The target is a DUF4189 domain-containing protein from Notoacmeibacter sp.

Target sequence: MKTGLLKSAFVCCMLATGLAGITPAFAQDYYGAIAYSPERGAWGWAKDYQSQDEAEDRAMEECEQRSDGTECRVATWFRNGCGSLASGPNGWGADWGNSDWEAATKAMERCSEHSKDCKVKEKICVQQ

Starting nanobody, numbered sequentially rather than by an antibody scheme: EVQLVESGGGLVQAGGSLRLSCVASGIIVSNYLLAWYRQPPGNERDWVATIAGDSIGYADSVKGRFTVSRDNAKNTLYLQMNSLEPEDTATYYCWDYDNDIWGQGTLVTVSS

The predicted pose of the binder on its target:
């Protein structure tokens, strides 16, 4: 019964014509993020990642290290641009823009809606 | 060696105008994020305006009344204050984000 050794059969494979892989050439996207712990006043950031999720995960990891793992959240993320964080005694704000100066200005405006004495804490850009 | 020196404060009637100056040394004002802050007597310091390159932002309480600008030849930041209200009474400071340096301040008193 076990001597029923299967004869080799040549299987004619279909040609895989799925190599019409002319992928359109797109500019490479770069992602960054800033994470913030309001309770600890600690933040982390990431830049030049290929996806939003990777950038956010890295920024969260850095924030958690600096806050002893406490109450970090993604404050902003950005694609092919810049982000900024501003904070004051009673609140914070974050935003993004085409330059770190634009992002910082907008972050200040958001922070000032919630707190006095807001200051820019971080501004960062991805490669463009 | 970075210094910021404010001037132009004084007593002004409500509805009046005043221009503050912040003269910088040790930096070139066009290359830095600079800001105006104010501290009312007995109260917390608060943000007024930021200028960074071509980006300008204002606190809601001053939008439409205050204008920030700079003169690169004089290495000076300005705050033009129009339609002044008694609530604008404060010591006004300029601030350099990159160096975390404050000026000494200039007092503005707006009388009713």
């Amino acid at each position: 019964m076990k001597t029923g050794l299967l004869k080799s059969a040549f299987v004619c494979c279909m040609l895989a014509t799925g190599l019409a892989g002319i992928t359109p050439a797109f500019a490479q996207d770069y992602y960054g993020a800033i994470a913030y712990s309001p309770e600890r006043g600690a933040w982390g950031w990431a830049k030049d990642y290929q996806s939003q999720d990777e950038a956010e995960d890295r920024a969260m990891e850095e924030c958690e290290q600096r806050s002893d793992g406490t109450e970090c959240r993604v404050a902003t993320w950005f694609r092919n641009g810049c982000g900024s964080l501003a904070s004051g005694p009673n609140g914070w704000g974050a935003d993004w823009g085409n330059s770190d100066w634009e992002a910082a200005t907008k972050a200040m405006e958001r922070c000032s809606e919630h707190s006095k004495d807001c200051k820019v804490k971080e501004k960062i850009c991805v490669q463009q | 060696e970075v210094q910021l020196v404010e001037s132009g404060g004084g007593l002004v009637q409500a509805g009046g105008s005043l221009r503050l100056s912040c003269v910088a040394s040790g930096i070139i004002v066009s290359n830095y994020l600079l800001a105006w802050y104010r501290q009312p007597p007995g109260n917390e310091r608060d943000w007024v305006a930021t200028i960074a390159g071509d980006s300008i932002g204002y606190a809601d309480s001053v939008k439409g009344r205050f204008t920030v600008s700079r003169d690169n030849a004089k290495n000076t930041l300005y705050l033009q204050m129009n339609s002044l209200e008694p609530e604008d009474t404060a010591t006004y400071y300029c601030w350099d984000y990159d160096n975390d340096i404050w000026g000494q301040g200039t007092l503005v008193t707006v009388s009713s």

All structures and binding outcomes here are computational predictions, and none has been measured.

Problem: Leu33, in the nanobody's CDR1, rests against the target's Lys123. What happens when L33I swaps it for its isomer?

Solution: Predicted affinity is far lower, and the starting design remains the incumbent. The variant has no reliable modelled complex. Isoleucine branches closer to the backbone than leucine, a shape that may fit poorly here.

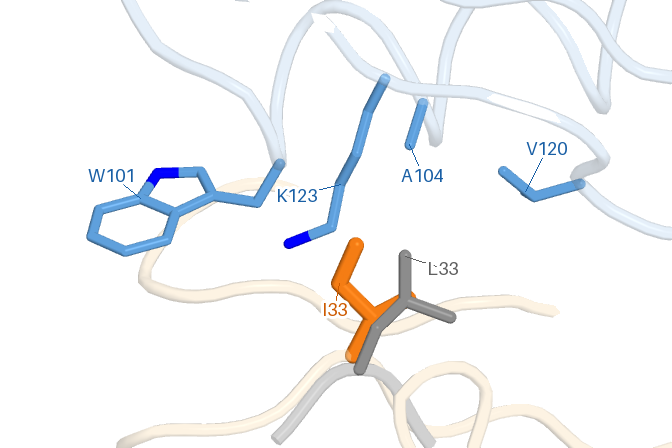
L33I near target Trp101, Ala104, Val120 and Lys123, with the old side chain gray, the new one orange and target residues blue. Only one of the repeated predictions is pictured each time, with dashes for its possible hydrogen bonds; the text goes by what most predictions agree on, which may be fewer bonds.

Problem: Tyr97 in CDR3 lies against the target's Val120 and Lys123. How does Y97K fare?

Solution: It ranks lower and is dropped. The nanobody docks differently, with Lys97 touching target Met108 and making backbone-mediated hydrogen bonds to Ser112 and Cys118. Repulsion from target Lys123 may disfavor the original arrangement.

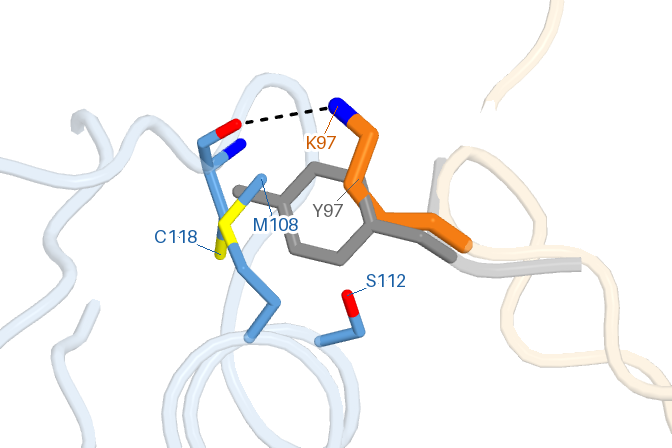
Y97K near target Met108, Ser112 and Cys118, with the old binder laid onto the new pose.

Problem: What if Y97V replaces that same tyrosine, beside target Val120 and Lys123, with a small hydrophobic residue?

Solution: The variant is predicted to bind far worse, and it cannot be placed on the target with confidence. Valine probably gives up the ring's packing while offering the lysine's charge nothing in return.

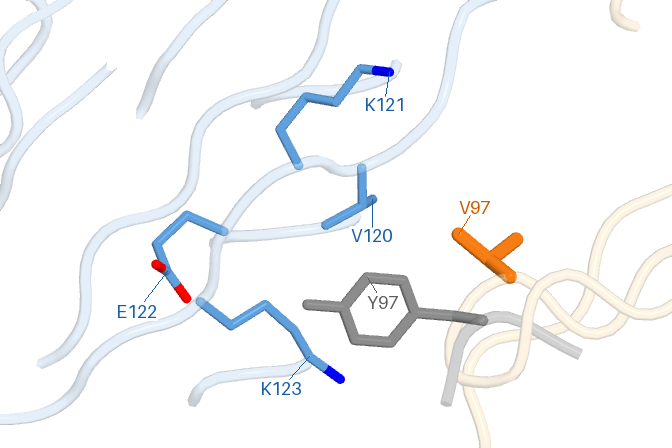
Y97V alongside the target stretch from Val120 to Lys123.

Problem: Gly53 in CDR2 only grazes the target's Trp101. What does G53I do?

Solution: This is expected to be a much weaker binder. No convincing complex emerges, so the cause is uncertain, but there may be too little room for a branched side chain.

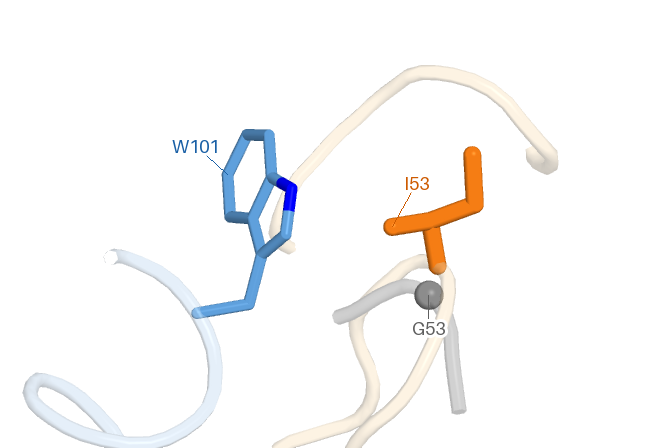
G53I next to target Trp101.

Problem: Trp95 in CDR3 leans on the target's Lys119. How does W95I compare with the incumbent?

Solution: It ranks far lower, with no dependable binding geometry. A broad aromatic ring can cradle the long hydrocarbon stem of a lysine, and isoleucine likely offers too little surface for that job.

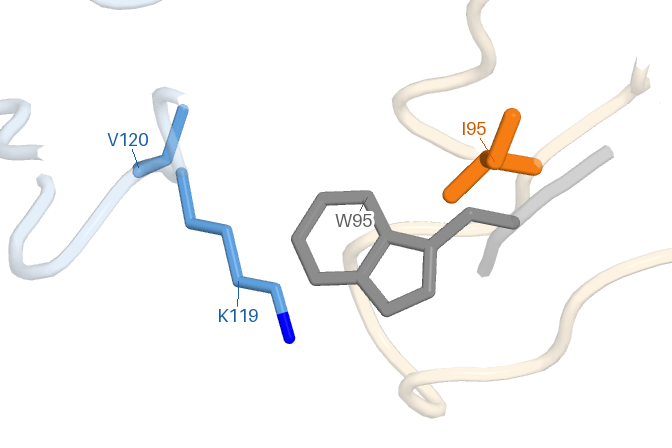
W95I with target Lys119 and Val120.

Problem: Gly57 in CDR2 makes faint contact with Thr105 and Glu109 on the target's helix. What comes of G57Y?

Solution: Predicted affinity is much lower, and the docking becomes uncertain. Glycine may let this part of the nanobody lie close to the helix, where a tyrosine ring would get in the way.

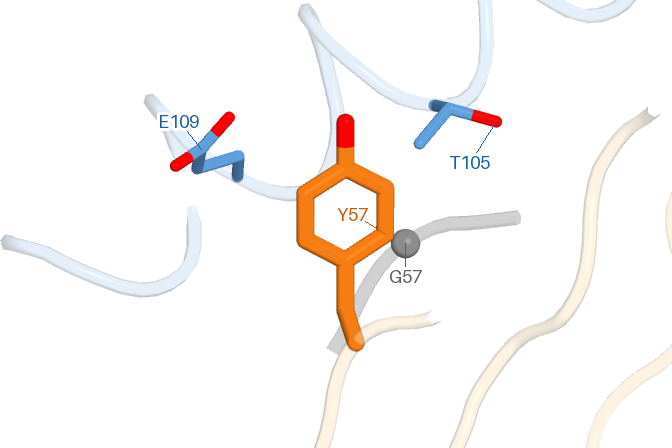
G57Y beside target Thr105 and Glu109.

Problem: Back at the binder's Gly53, on the fringe of target Trp101, what is the effect of the acidic change G53D?

Solution: The variant is predicted to bind worse, so the starting design still stands. Again there is no trustworthy complex to inspect. Since both a hydrophobic and a charged residue lose, the loop may depend on glycine's small size or backbone freedom.

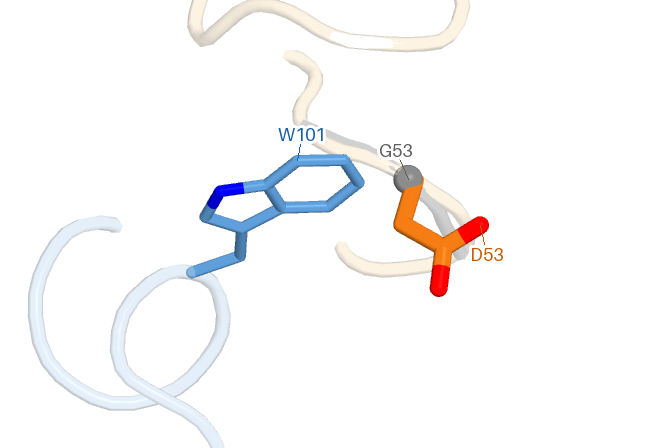
G53D next to target Trp101.

Problem: Ala52 in CDR2 presses against the target's Trp101. What happens when A52G removes its methyl group?

Solution: Predicted affinity is far higher, and this variant becomes the incumbent. Gly52 only brushes Trp101, but two contacts appear elsewhere: binder Thr50 meets target Thr105, and binder Asp98 forms a salt bridge with target Lys123. Losing the methyl plausibly lets the nanobody settle more snugly, so a residue that makes a contact may still be an obstacle.

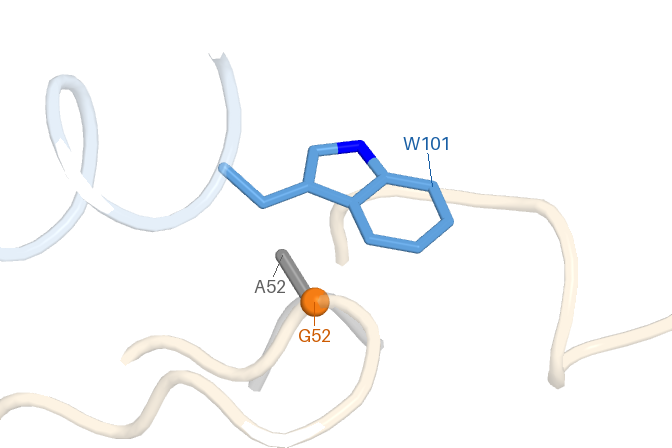
A52G next to target Trp101.

Problem: With Gly52 in place, the binder's Tyr97 still touches target Val120 and Lys123. Where does Y97D rank?

Solution: It ranks higher, making A52G+Y97D the incumbent. Asp97 forms a salt bridge with Lys123, and binder Lys63 gains another with target Glu109, although binder Tyr37 loses its packing against target Cys118 and Lys119. Charge pairing seems to more than repay the lost ring. That fits the earlier results with lysine and valine, neither of which can pair with a positive charge, though both come without A52G.

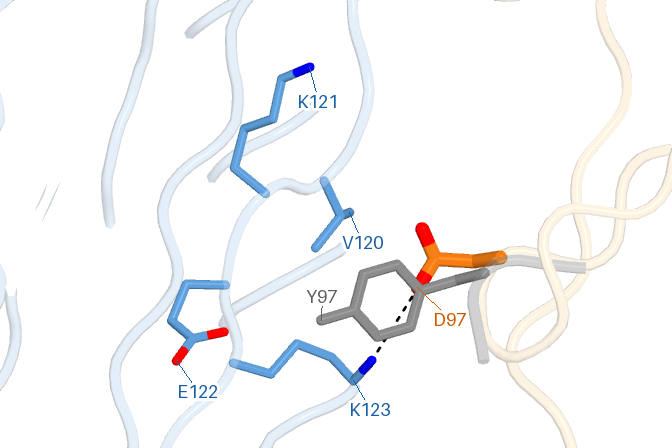
Y97D alongside the target stretch from Val120 to Lys123.

Problem: Ile56 in CDR2 has only marginal contact with target Thr105 and Glu109. Does I56T make a difference?

Solution: Predicted affinity is about the same, and the change is not kept. Thr56 is just as peripheral. Binder Asp46 loses a salt bridge to target Lys116, and binder Ser55 loses its contact with target Trp101 and its hydrogen bond to the Glu102 backbone. The contacts do not explain why these losses cost so little.

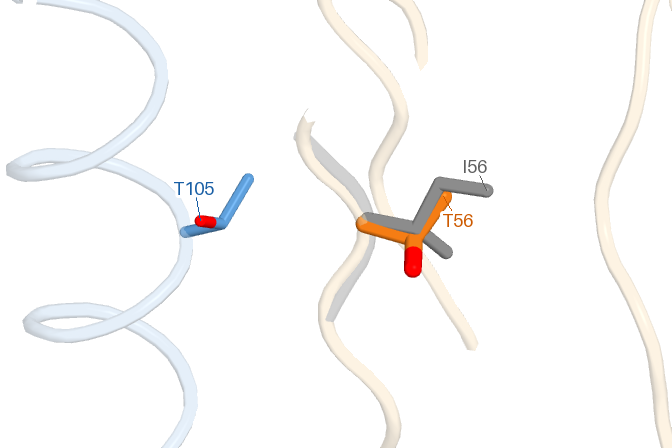
I56T near target Thr105.

Problem: Ser30 in CDR1 scarcely reaches the target's Trp101. What does the longer, positively charged side chain of S30R do?

Solution: The variant ranks about level with the incumbent, which stays. Arg30 hardly engages Trp101 either, suggesting that this position lies outside the working interface.

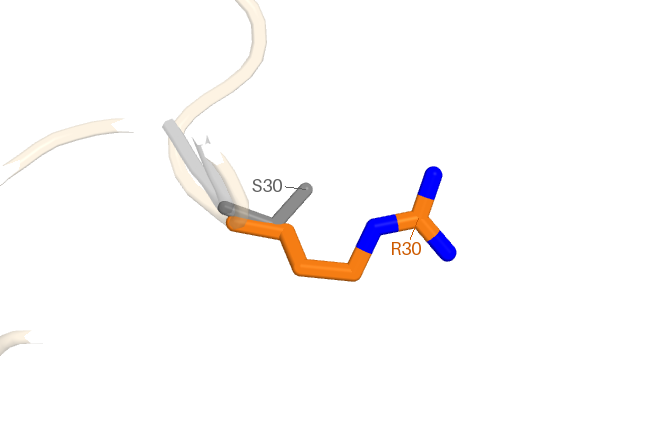
S30R, with no target residue close enough to be drawn.

Problem: Thr50 in CDR2 sits against the target's Thr105. How does T50I turn out?

Solution: It is expected to be a stronger binder, and A52G+Y97D+T50I takes over as incumbent. Ile50 keeps the contact with Thr105, which binder Ser55 now touches too. Isoleucine retains threonine's branching but is larger and has no hydroxyl, which probably suits the nonpolar surface formed by the Thr105 methyl and nearby target Met108 and Val120.

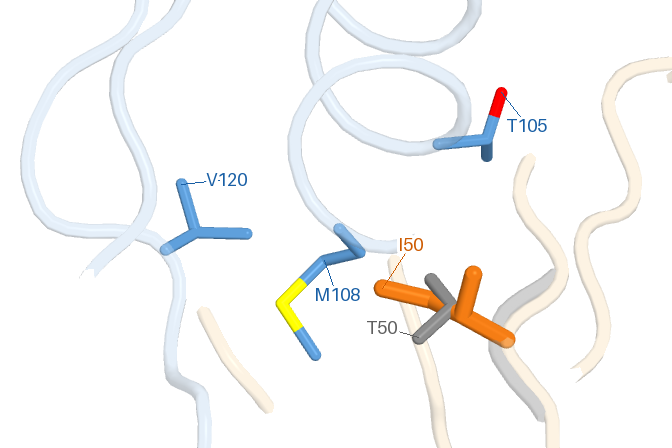
T50I with target Thr105, Met108 and Val120.

Problem: Ser55 in CDR2 touches target Trp101, Glu102 and Thr105, and hydrogen bonds to the Glu102 backbone. What follows from S55F?

Solution: Predicted binding is essentially unchanged, so serine stays. Phe55 touches the same three residues without the hydrogen bond, while binder Ile50 gains contact with target Met108. Added nonpolar packing may roughly offset the lost bond.

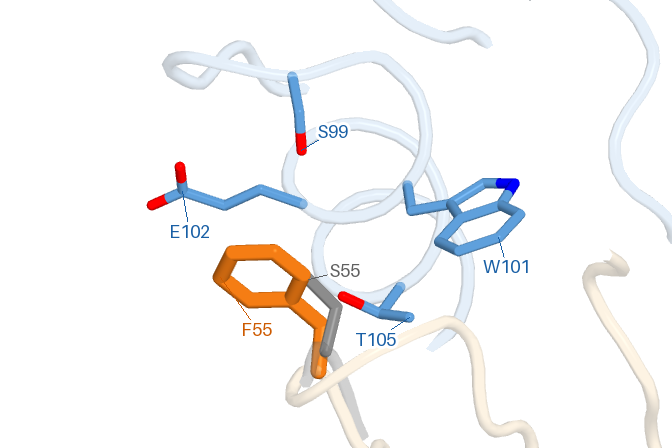
S55F with target Ser99, Trp101, Glu102 and Thr105.

Problem: The binder's Ile50 now lies against target Thr105. What does I50P do there?

Solution: The variant ranks far lower and yields no credible docked structure. Proline restricts the backbone and lacks an amide hydrogen, so it may distort the strand leading into the CDR2 loop.

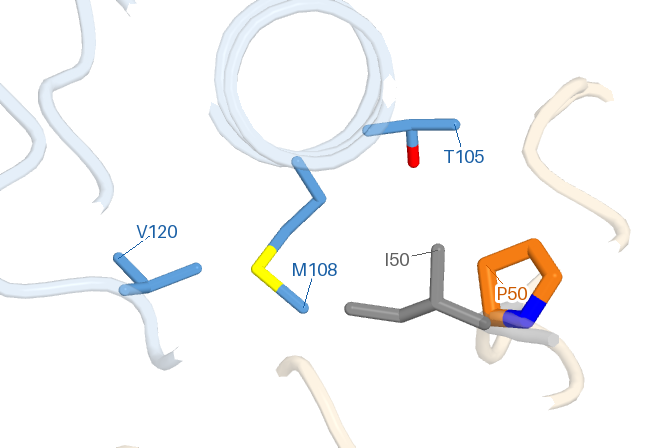
I50P with target Thr105, Met108 and Val120.

Problem: In the incumbent, the binder's Leu33 now contacts target Trp101. How does the shorter side chain of L33V fare?

Solution: It is predicted to bind much worse. Val33 touches both Trp101 and Lys123, and binder Tyr37, Ile50 and Asp97 gain contacts with target Cys118, Met108 and Val120, respectively. However, the salt bridge from binder Lys63 to target Glu109 disappears. These shifts do not readily explain so large a drop, but valine branches early like isoleucine, hinting again that leucine's shape matters.

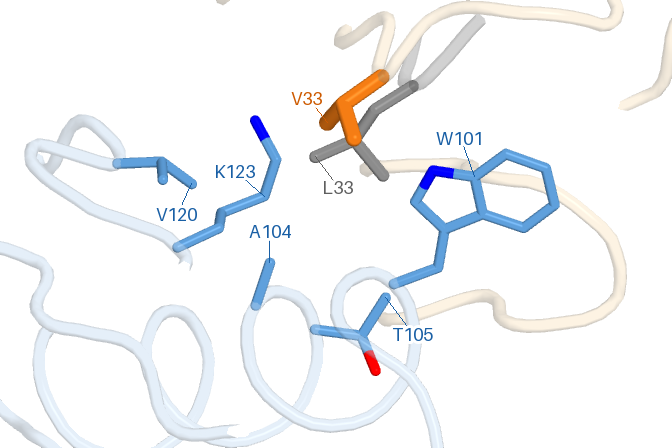
L33V among target Trp101, Ala104, Thr105, Val120 and Lys123.

Problem: S55G removes the side chain of binder Ser55, which contacts target Trp101, Glu102 and Thr105 and bonds to the Glu102 backbone. What is the result?

Solution: Predicted affinity is lower. Gly55 only skims those residues and the hydrogen bond is gone, although binder Asp46 gains one to the backbone of target Asp117. Phenylalanine may make up for the missing bond through packing, whereas glycine has nothing comparable to offer.

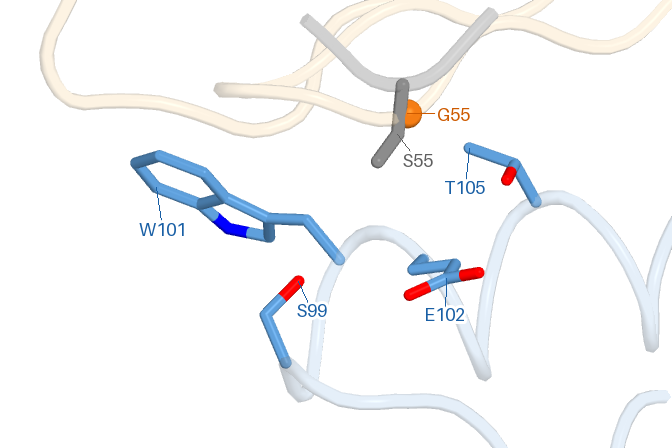
S55G with target Ser99, Trp101, Glu102 and Thr105.

Problem: The binder's Leu33 rests on target Trp101, with Lys123 nearby. What happens when L33D puts a negative charge there?

Solution: This variant is expected to be a far weaker binder. That is despite Asp33 hydrogen bonding to Trp101 and forming a salt bridge with Lys123, and binder Ile50 reaching target Met108. The new bonds probably cannot repay the loss of leucine's hydrophobic fit and the cost of stripping water from a carboxylate.

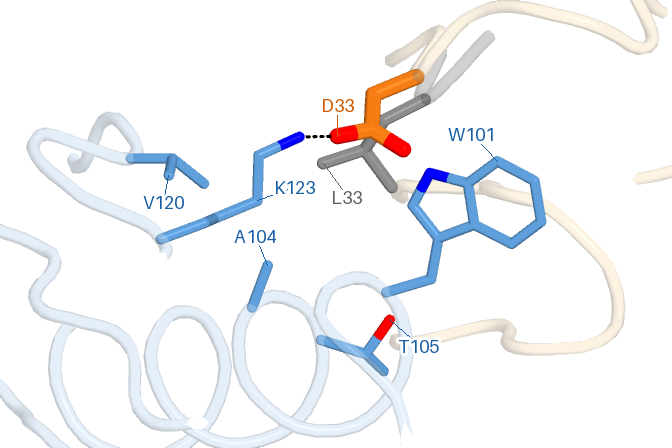
L33D among target Trp101, Ala104, Thr105, Val120 and Lys123.

Problem: Tyr58 in CDR2 hydrogen bonds through its backbone to the target's Glu109. How does Y58M compare?

Solution: It ranks about the same, and the incumbent is retained. Met58 makes the same bond, while binder Asp46 gains a hydrogen bond to the target's Asp117 backbone and binder Ile50 touches target Met108. A main-chain contact presumably depends little on which of these side chains is attached.

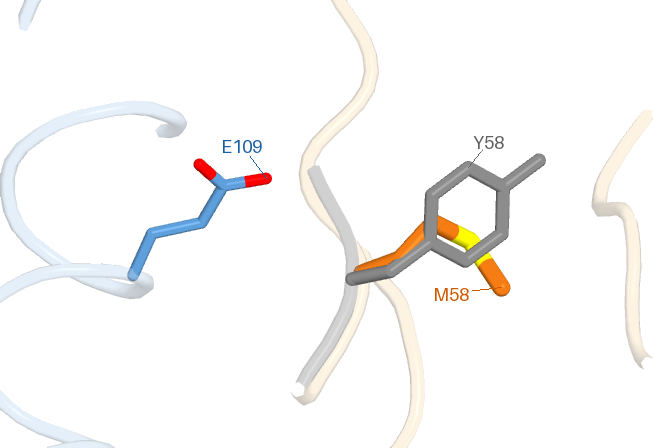
Y58M beside target Glu109.

The best design overall is T50I+A52G+Y97D. It is predicted to bind far better than the starting nanobody, and its interface is modelled with confidence.

Final sequence: EVQLVESGGGLVQAGGSLRLSCVASGIIVSNYLLAWYRQPPGNERDWVAIIGGDSIGYADSVKGRFTVSRDNAKNTLYLQMNSLEPEDTATYYCWDDDNDIWGQGTLVTVSS

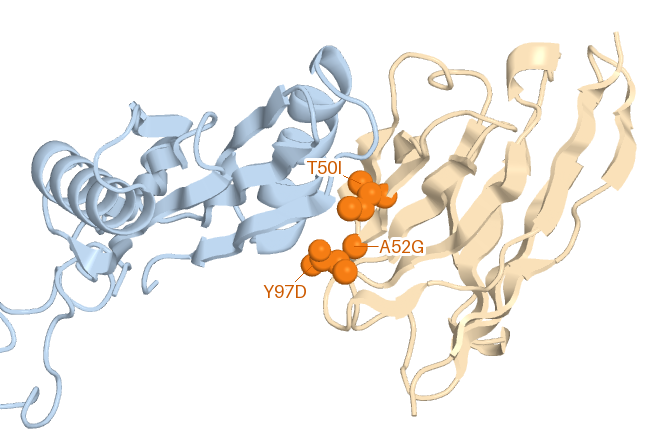
The final complex, with the target pale blue, the binder pale orange and the side chains that differ from the start as orange spheres.

Along the target's helix, the predictions favor a close fit with well-shaped hydrophobic side chains. Binder Leu33 meets target Trp101, Ile50 meets Thr105, and Trp47 covers Met108, Glu109 and Ser112. Glycine is preferred at binder positions 52, 53 and 57. Position 55 does about equally well with a hydrogen-bonding serine or a bulky phenylalanine, and positions 30, 56 and 58 each tolerate the one change tried.

Along the target's strand, the predictions favor aromatic rings against Lys119, supplied by binder Trp95 and Trp102, and acids beside Lys123, supplied by Asp97 and Asp98. The nanobody's framework adds Tyr37 and Glu44 to Asp46 against the target's Lys116 to Cys118 loop, plus salt bridges from Arg45 to target Asp117 and from Lys63 to target Glu109. No variant tests Asp98 or the framework residues directly.

The predictions argue against isoleucine, valine or aspartate at binder position 33, proline at 50, glycine at 55, isoleucine at 95, and lysine or valine at 97. Above all, they favor leaving CDR2 room to approach the helix, and pairing with target Lys123 from CDR3 while keeping the leucine in CDR1.